Client: The target is FAD assembly factor SdhE from Acetobacter: MQDNFTASSPSSSSSASGVAEDNLAARRRRLKFRANHRGTFETDILIGGFVEANADTMTAEELTDMENILEMPDPELTDWLFGRLPLPEEKATPMLRRMVEDSRIRRGG

The starting nanobody, numbered sequentially, is: QVQLVESGGGLVQAGGSLRLSCAASGNIPRKYIIGWYRQTPGSQRELVATILAFDGNYAGNTNYVDSVKGRFTISGDNAKNTVYLQMSSLKPEDTAVYYCNLLFKSSYTGRLEEYWGQGTQVTVSS

Consultant: All structures and binding effects here are computed, and experiments would be needed to confirm them.

Client: What does p.Leu112Ile do? This CDR3 leucine touches target Ile45, Gly49 and Arg106.

Consultant: The modelled interface improves, making this the running best. Isoleucine keeps Gly49 and Arg106 and trades Ile45 for Leu46, while binder Lys105 gains a hydrogen bond to the target's Asp44 backbone. Branching nearer the backbone may suit this largely nonpolar helical surface.

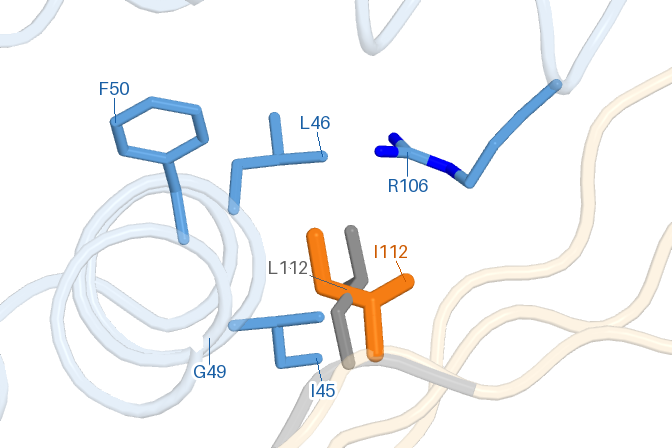
p.Leu112Ile near target Ile45, Leu46, Gly49 and Arg106, with the old side chain gray, the new orange and target residues blue. Throughout, dashed lines are the polar contacts of just the one model drawn; the discussion ignores those that don't recur across predictions.

Client: And p.Ala53Lys/p.Leu103Val? Ala53 in CDR2 grazes target Phe41; Leu103 in CDR3 rests against target Ile45 and Leu46.

Consultant: This candidate is much less likely to bind, by the model, and cannot be placed reliably. Valine may fall short of the hydrophobic patch, or lysine may crowd Phe41; their effects cannot be separated.

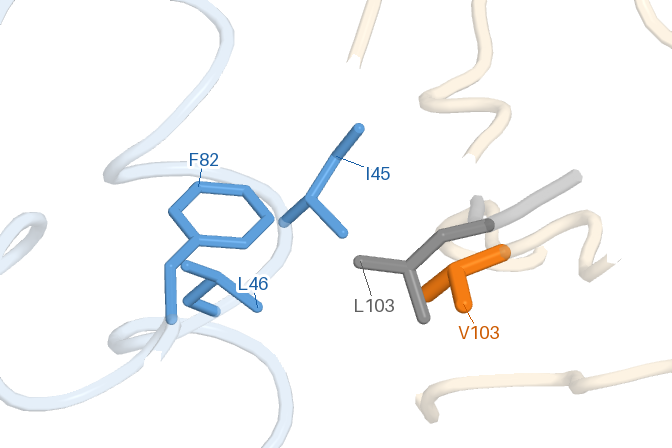
p.Leu103Val with target Ile45, Leu46 and Phe82.

Client: What about p.Lys31Gly/p.Leu103Ile? Besides that same leucine, it changes CDR1's Lys31, which touches target Phe41 and forms a salt bridge with Asp44.

Consultant: Predicted affinity is lower, and the binding geometry is uncertain. Glycine cannot make the salt bridge and isoleucine reshapes a hydrophobic contact, so either could be responsible.

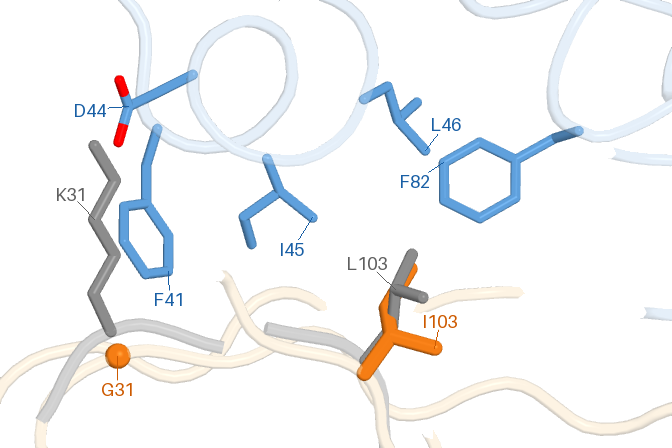
p.Lys31Gly/p.Leu103Ile with target Phe41, Asp44, Ile45 and Leu46.

Client: Suppose only that lysine changes, with p.Lys31Ile?

Consultant: The candidate is predicted to bind far worse, with no dependable placement. A nonpolar side chain apparently cannot replace one that both lies along target Phe41 and pairs with Asp44's negative charge.

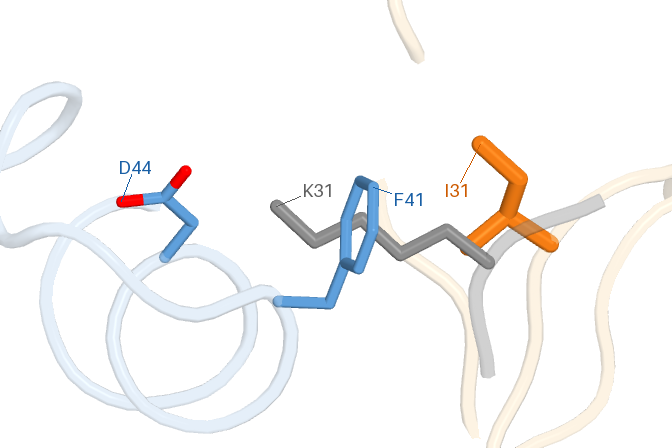
p.Lys31Ile with target Phe41 and Asp44.

Client: How does p.Leu52Asp fare? This CDR2 leucine contacts target Phe41 and Glu42.

Consultant: The modelled interface improves greatly, and this becomes the running best. Aspartate keeps Phe41 but leaves Glu42. Binder Ile112 regains target Ile45, while Lys105 loses its bond to the Asp44 backbone. A shorter, polar residue may let the loops settle better, though the contacts hardly explain so large a gain.

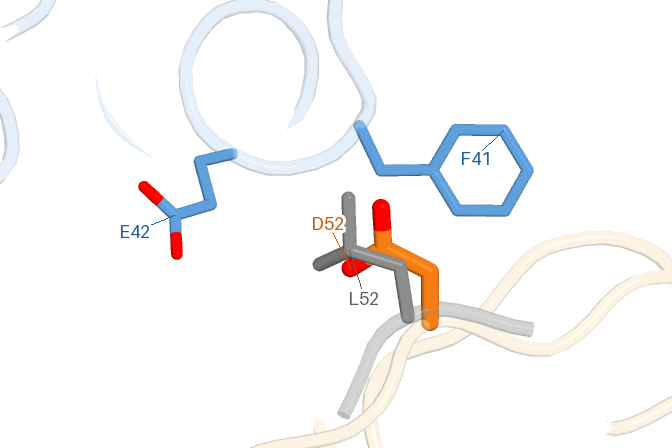
p.Leu52Asp with target Phe41 and Glu42.

Client: What of p.Ile112Trp? Ile112 now sits among target Ile45, Leu46, Gly49, Phe50 and Arg106.

Consultant: Predicted affinity is much lower, and no trustworthy complex emerges. The double ring is probably too bulky for the hollow beside Gly49.

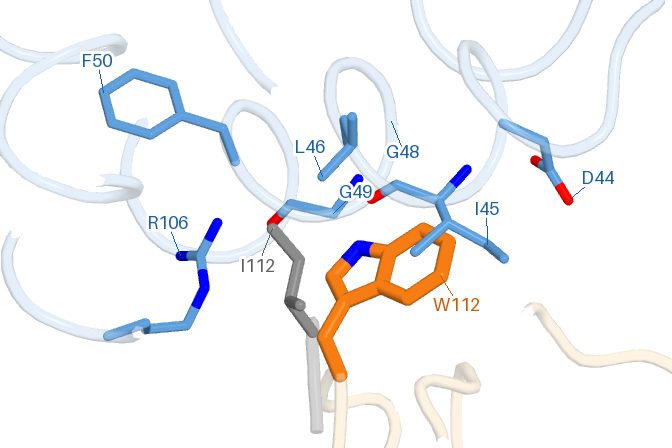
p.Ile112Trp laid onto the earlier design's pose, with target Ile45, Leu46, Gly49, Phe50 and Arg106.

Client: And p.Ile112Tyr, in the same spot?

Consultant: It is far less likely to bind, by the model, and its position on the target is unresolved. Even a single ring seems too long and rigid here.

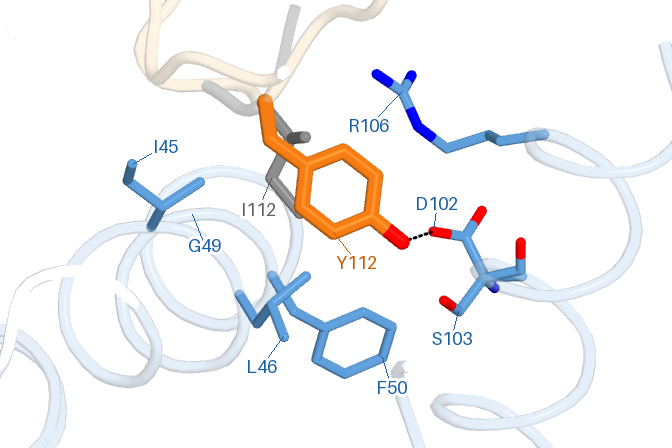
p.Ile112Tyr with target Ile45, Leu46, Gly49, Phe50 and Arg106.

Client: What happens with p.Ile112Leu, restoring the original residue?

Consultant: The modelled interface deteriorates sharply. Leucine touches target Ile45, Leu46 and Gly49 but misses Phe50 and Arg106, and binder Asp52 comes close to the like-charged target Glu42. Since the two side chains are isomers, shape seems to matter beyond size.

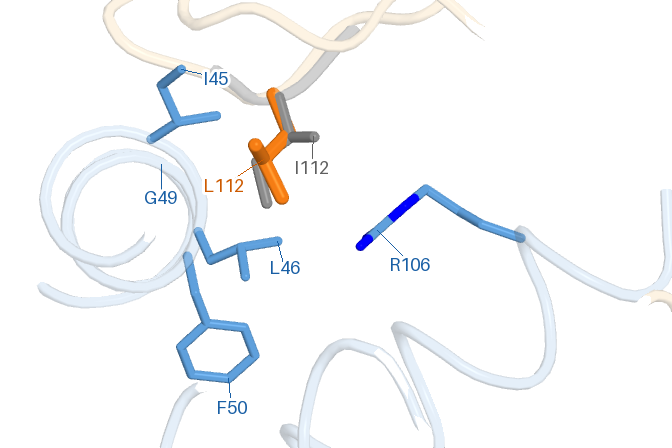
p.Ile112Leu with target Ile45, Leu46, Gly49, Phe50 and Arg106.

Client: How about p.Arg111Leu? This CDR3 arginine leans on target Ala53.

Consultant: Predicted affinity is about the same, so the running best stands. Leucine also touches Ala53, suggesting that the positive charge contributes little.

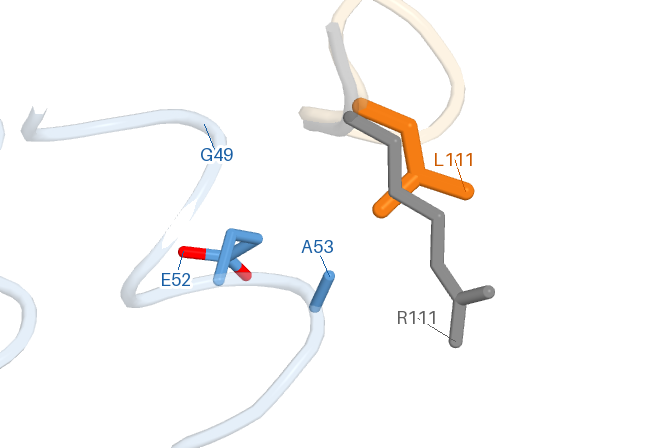
p.Arg111Leu with target Gly49, Glu52 and Ala53.

Client: What does p.Asp52Ser do, where aspartate touches target Phe41?

Consultant: It is predicted to bind worse. Serine still meets Phe41, but binder Ile33 loses touch with that ring. Being small and polar is apparently not enough; aspartate's shape or charge may help position its neighbours.

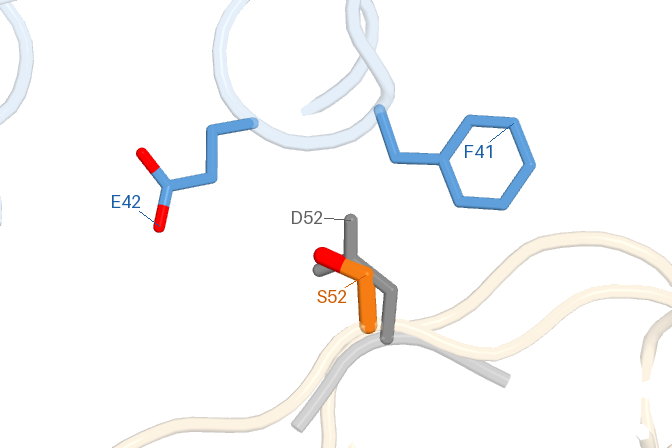
p.Asp52Ser with target Phe41 and Glu42.

Client: And p.Phe54Tyr? This CDR2 ring also lies against target Phe41.

Consultant: The modelled interface is essentially unchanged, and the substitution is not kept. Tyrosine preserves the aromatic contact, so its hydroxyl seems tolerated. Binder Lys105 recovers its bond to the target's Asp44 backbone without evident benefit.

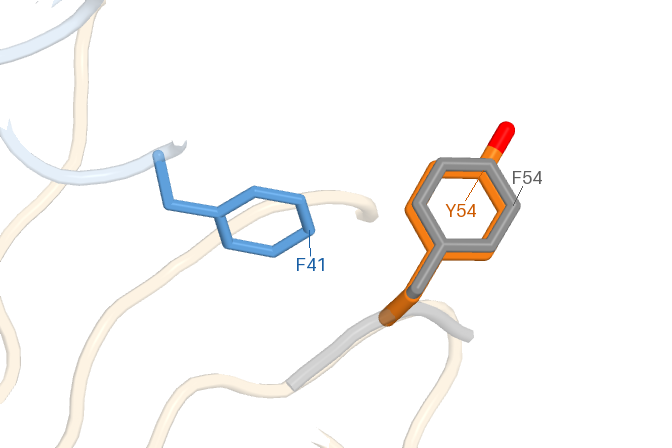
p.Phe54Tyr with target Phe41.

Client: What about p.Phe104His, at a CDR3 residue that only brushes target Ile45?

Consultant: It is about as likely to bind, by the model, and is set aside. Histidine brushes Ile45 too, and the Lys105 bond reappears. So marginal a contact probably accepts either ring.

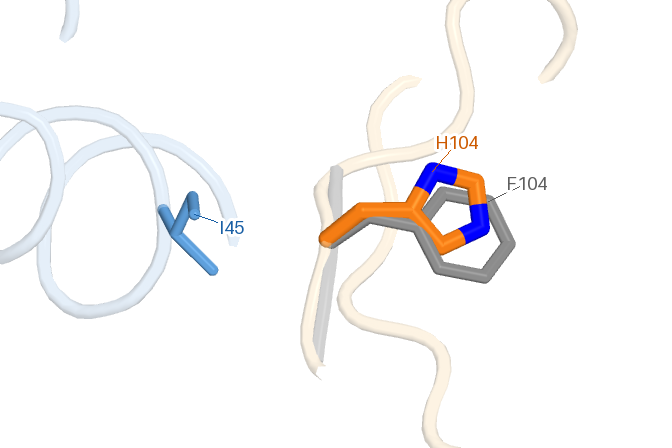
p.Phe104His with target Ile45.

Client: How does p.Arg111Ile compare, at the position beside target Ala53?

Consultant: Predicted affinity holds level, and the running best stays. Isoleucine makes no lasting target contact, while the Lys105 bond shows up again. Touching Ala53 appears dispensable.

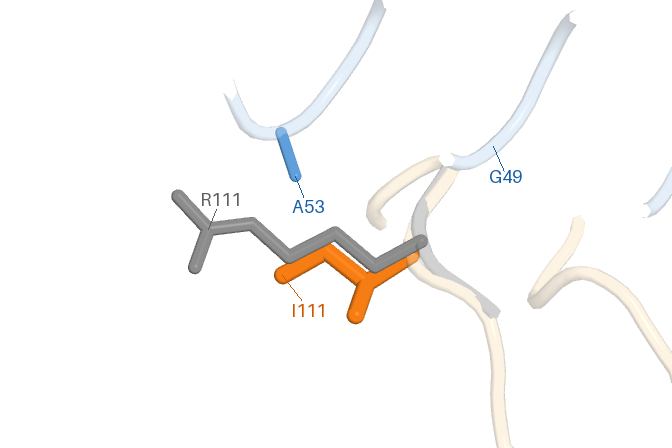
p.Arg111Ile with target Gly49 and Ala53.

Client: What of p.Tyr32Trp? This CDR1 tyrosine skims target Phe41 and Ile45.

Consultant: The candidate is predicted to bind much worse. Tryptophan skims the same residues, so the contacts offer no explanation. Its bulk might disturb the loop carrying binder Lys31 and Ile33.

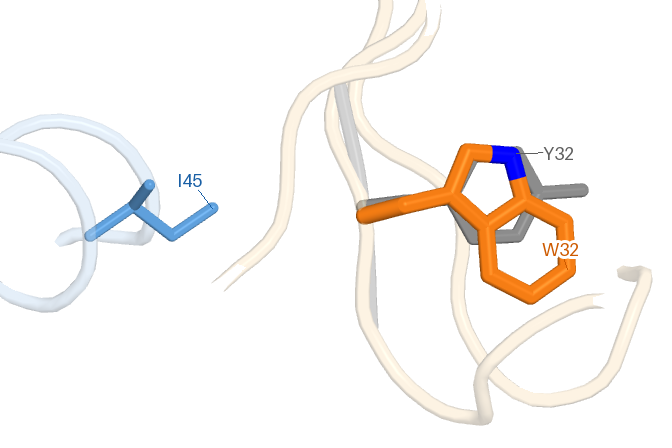
p.Tyr32Trp with target Ile45.

Client: And p.Asp52Asn/p.Ile112Met? Asp52 touches target Phe41, and Ile112 spans target Ile45, Leu46, Gly49, Phe50 and Arg106.

Consultant: The modelled interface deteriorates. Asparagine keeps Phe41, but methionine misses Phe50. Binder Arg111 picks up target Glu52, while binder Lys105 loses Gly49 and Glu114 loses its salt bridge to Arg106. Flexible methionine may seat CDR3 less well, though the lost charge at position 52 could also matter.

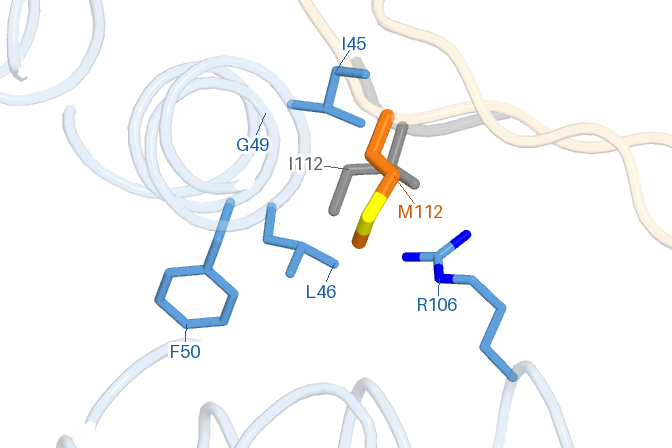
p.Ile112Met with target Ile45, Leu46, Gly49, Phe50 and Arg106.

Client: What does p.Arg111Thr/p.Glu114Asp give? Arg111 touches target Ala53, and Glu114, also in CDR3, forms a salt bridge with target Arg106.

Consultant: Predicted affinity is higher, making it the running best. Threonine keeps Ala53, and aspartate touches Arg106 without the salt bridge. The contacts do not explain the gain. Shorter side chains may sacrifice less freedom on binding, but neither substitution can be credited alone.

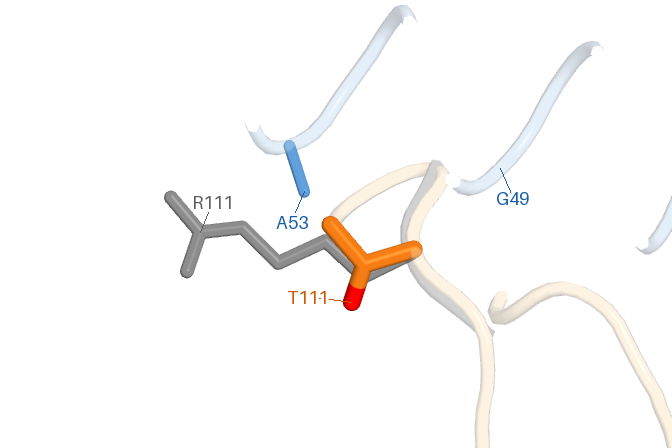
p.Arg111Thr with target Gly49 and Ala53.

Client: How about p.Arg30Ser/p.Asp52Gly? Arg30 in CDR1 has no persistent target contact, while Asp52 meets target Phe41.

Consultant: This candidate is less likely to bind, by the model. Serine stays clear of the target, and glycine only grazes Phe41. Removing the side chain at position 52 may loosen CDR2, although an effect from position 30 cannot be excluded.

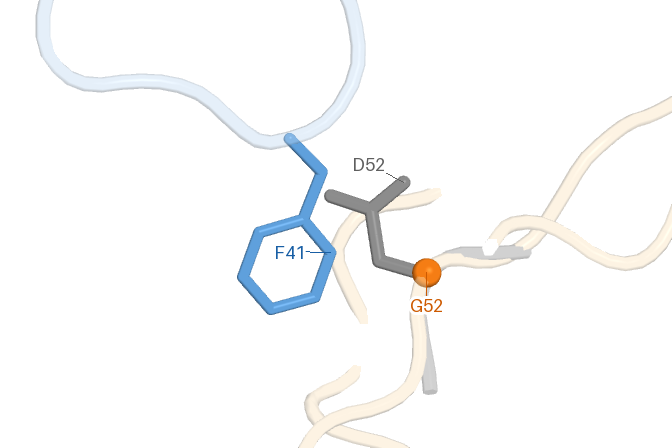
p.Asp52Gly with target Phe41.

Client: And p.Asp52Pro, at that same Phe41 contact?

Consultant: It is predicted to bind worse. Proline still touches target Phe41, so that contact alone cannot explain the preference for aspartate. Proline lacks the charge and restricts the backbone, either of which might alter the loop.

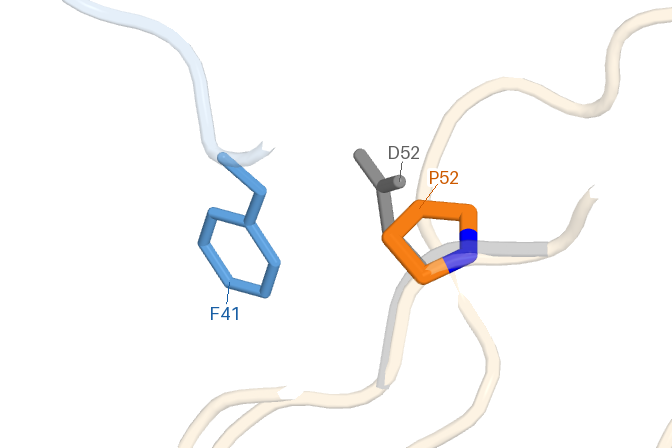
p.Asp52Pro with target Phe41.

Client: What does p.Tyr32Trp do now that Thr111 and Asp114 are present? The tyrosine still skims target Phe41 and Ile45.

Consultant: Again the modelled interface deteriorates greatly. Tryptophan's own contacts remain faint, but binder Ile112 loses target Phe50, hinting that extra bulk in CDR1 shifts the fit of CDR3.

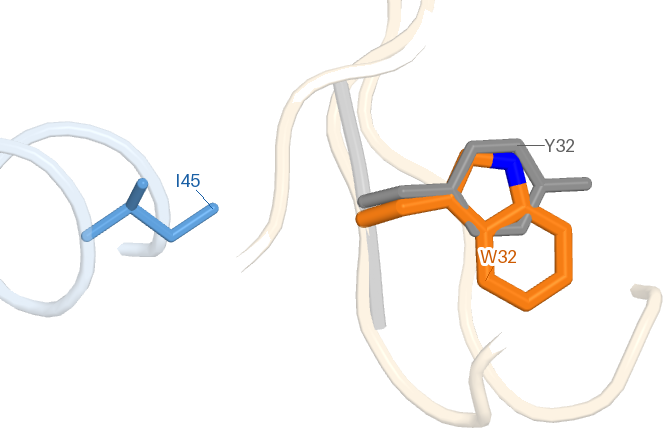
p.Tyr32Trp with target Ile45.

Client: Which design is best overall?

Consultant: The one carrying p.Leu52Asp/p.Arg111Thr/p.Leu112Ile/p.Glu114Asp. It is predicted to bind far better than the start, with a confidently modelled interface. Its sequence is: QVQLVESGGGLVQAGGSLRLSCAASGNIPRKYIIGWYRQTPGSQRELVATIDAFDGNYAGNTNYVDSVKGRFTISGDNAKNTVYLQMSSLKPEDTAVYYCNLLFKSSYTGTIEDYWGQGTQVTVSS

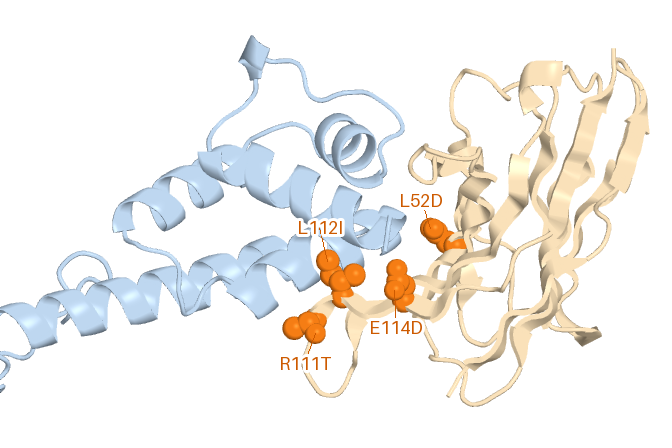
The whole final complex, with the target pale blue, the binder pale orange and side chains that differ from the start as orange spheres.

Client: What does this target want from a binder?

Consultant: The predictions favor close-fitting aliphatic side chains against the target's stretch from Phe41 to Phe50. Binder position 112 prefers isoleucine, which reaches Ile45, Leu46, Gly49, Phe50 and Arg106. Binder Ile33 and Leu103 cover target Ile45 and Phe82, although Ile33 is never varied and Leu103 changes only alongside other substitutions.

Around target Phe41, they favor lysine at binder position 31, paired with target Asp44, aspartate at 52, and phenylalanine or tyrosine at 54. Binder Lys105 hydrogen-bonds to target Asn36 and the Asp44 backbone. The framework contributes too, though its residues go untested: Leu47, Asn63 and Val65 meet target Arg84, Gln44 bonds to target Arg104, and Tyr37, Arg45 and Trp116 meet target Arg107.

Binder positions 104 and 111 look tolerant, and Thr111 with Asp114 is favored as a pair, even without a salt bridge to target Arg106. The predictions argue against aromatic rings or leucine at 112, tryptophan at 32, removing the lysine at 31, and leucine, serine or proline at 52.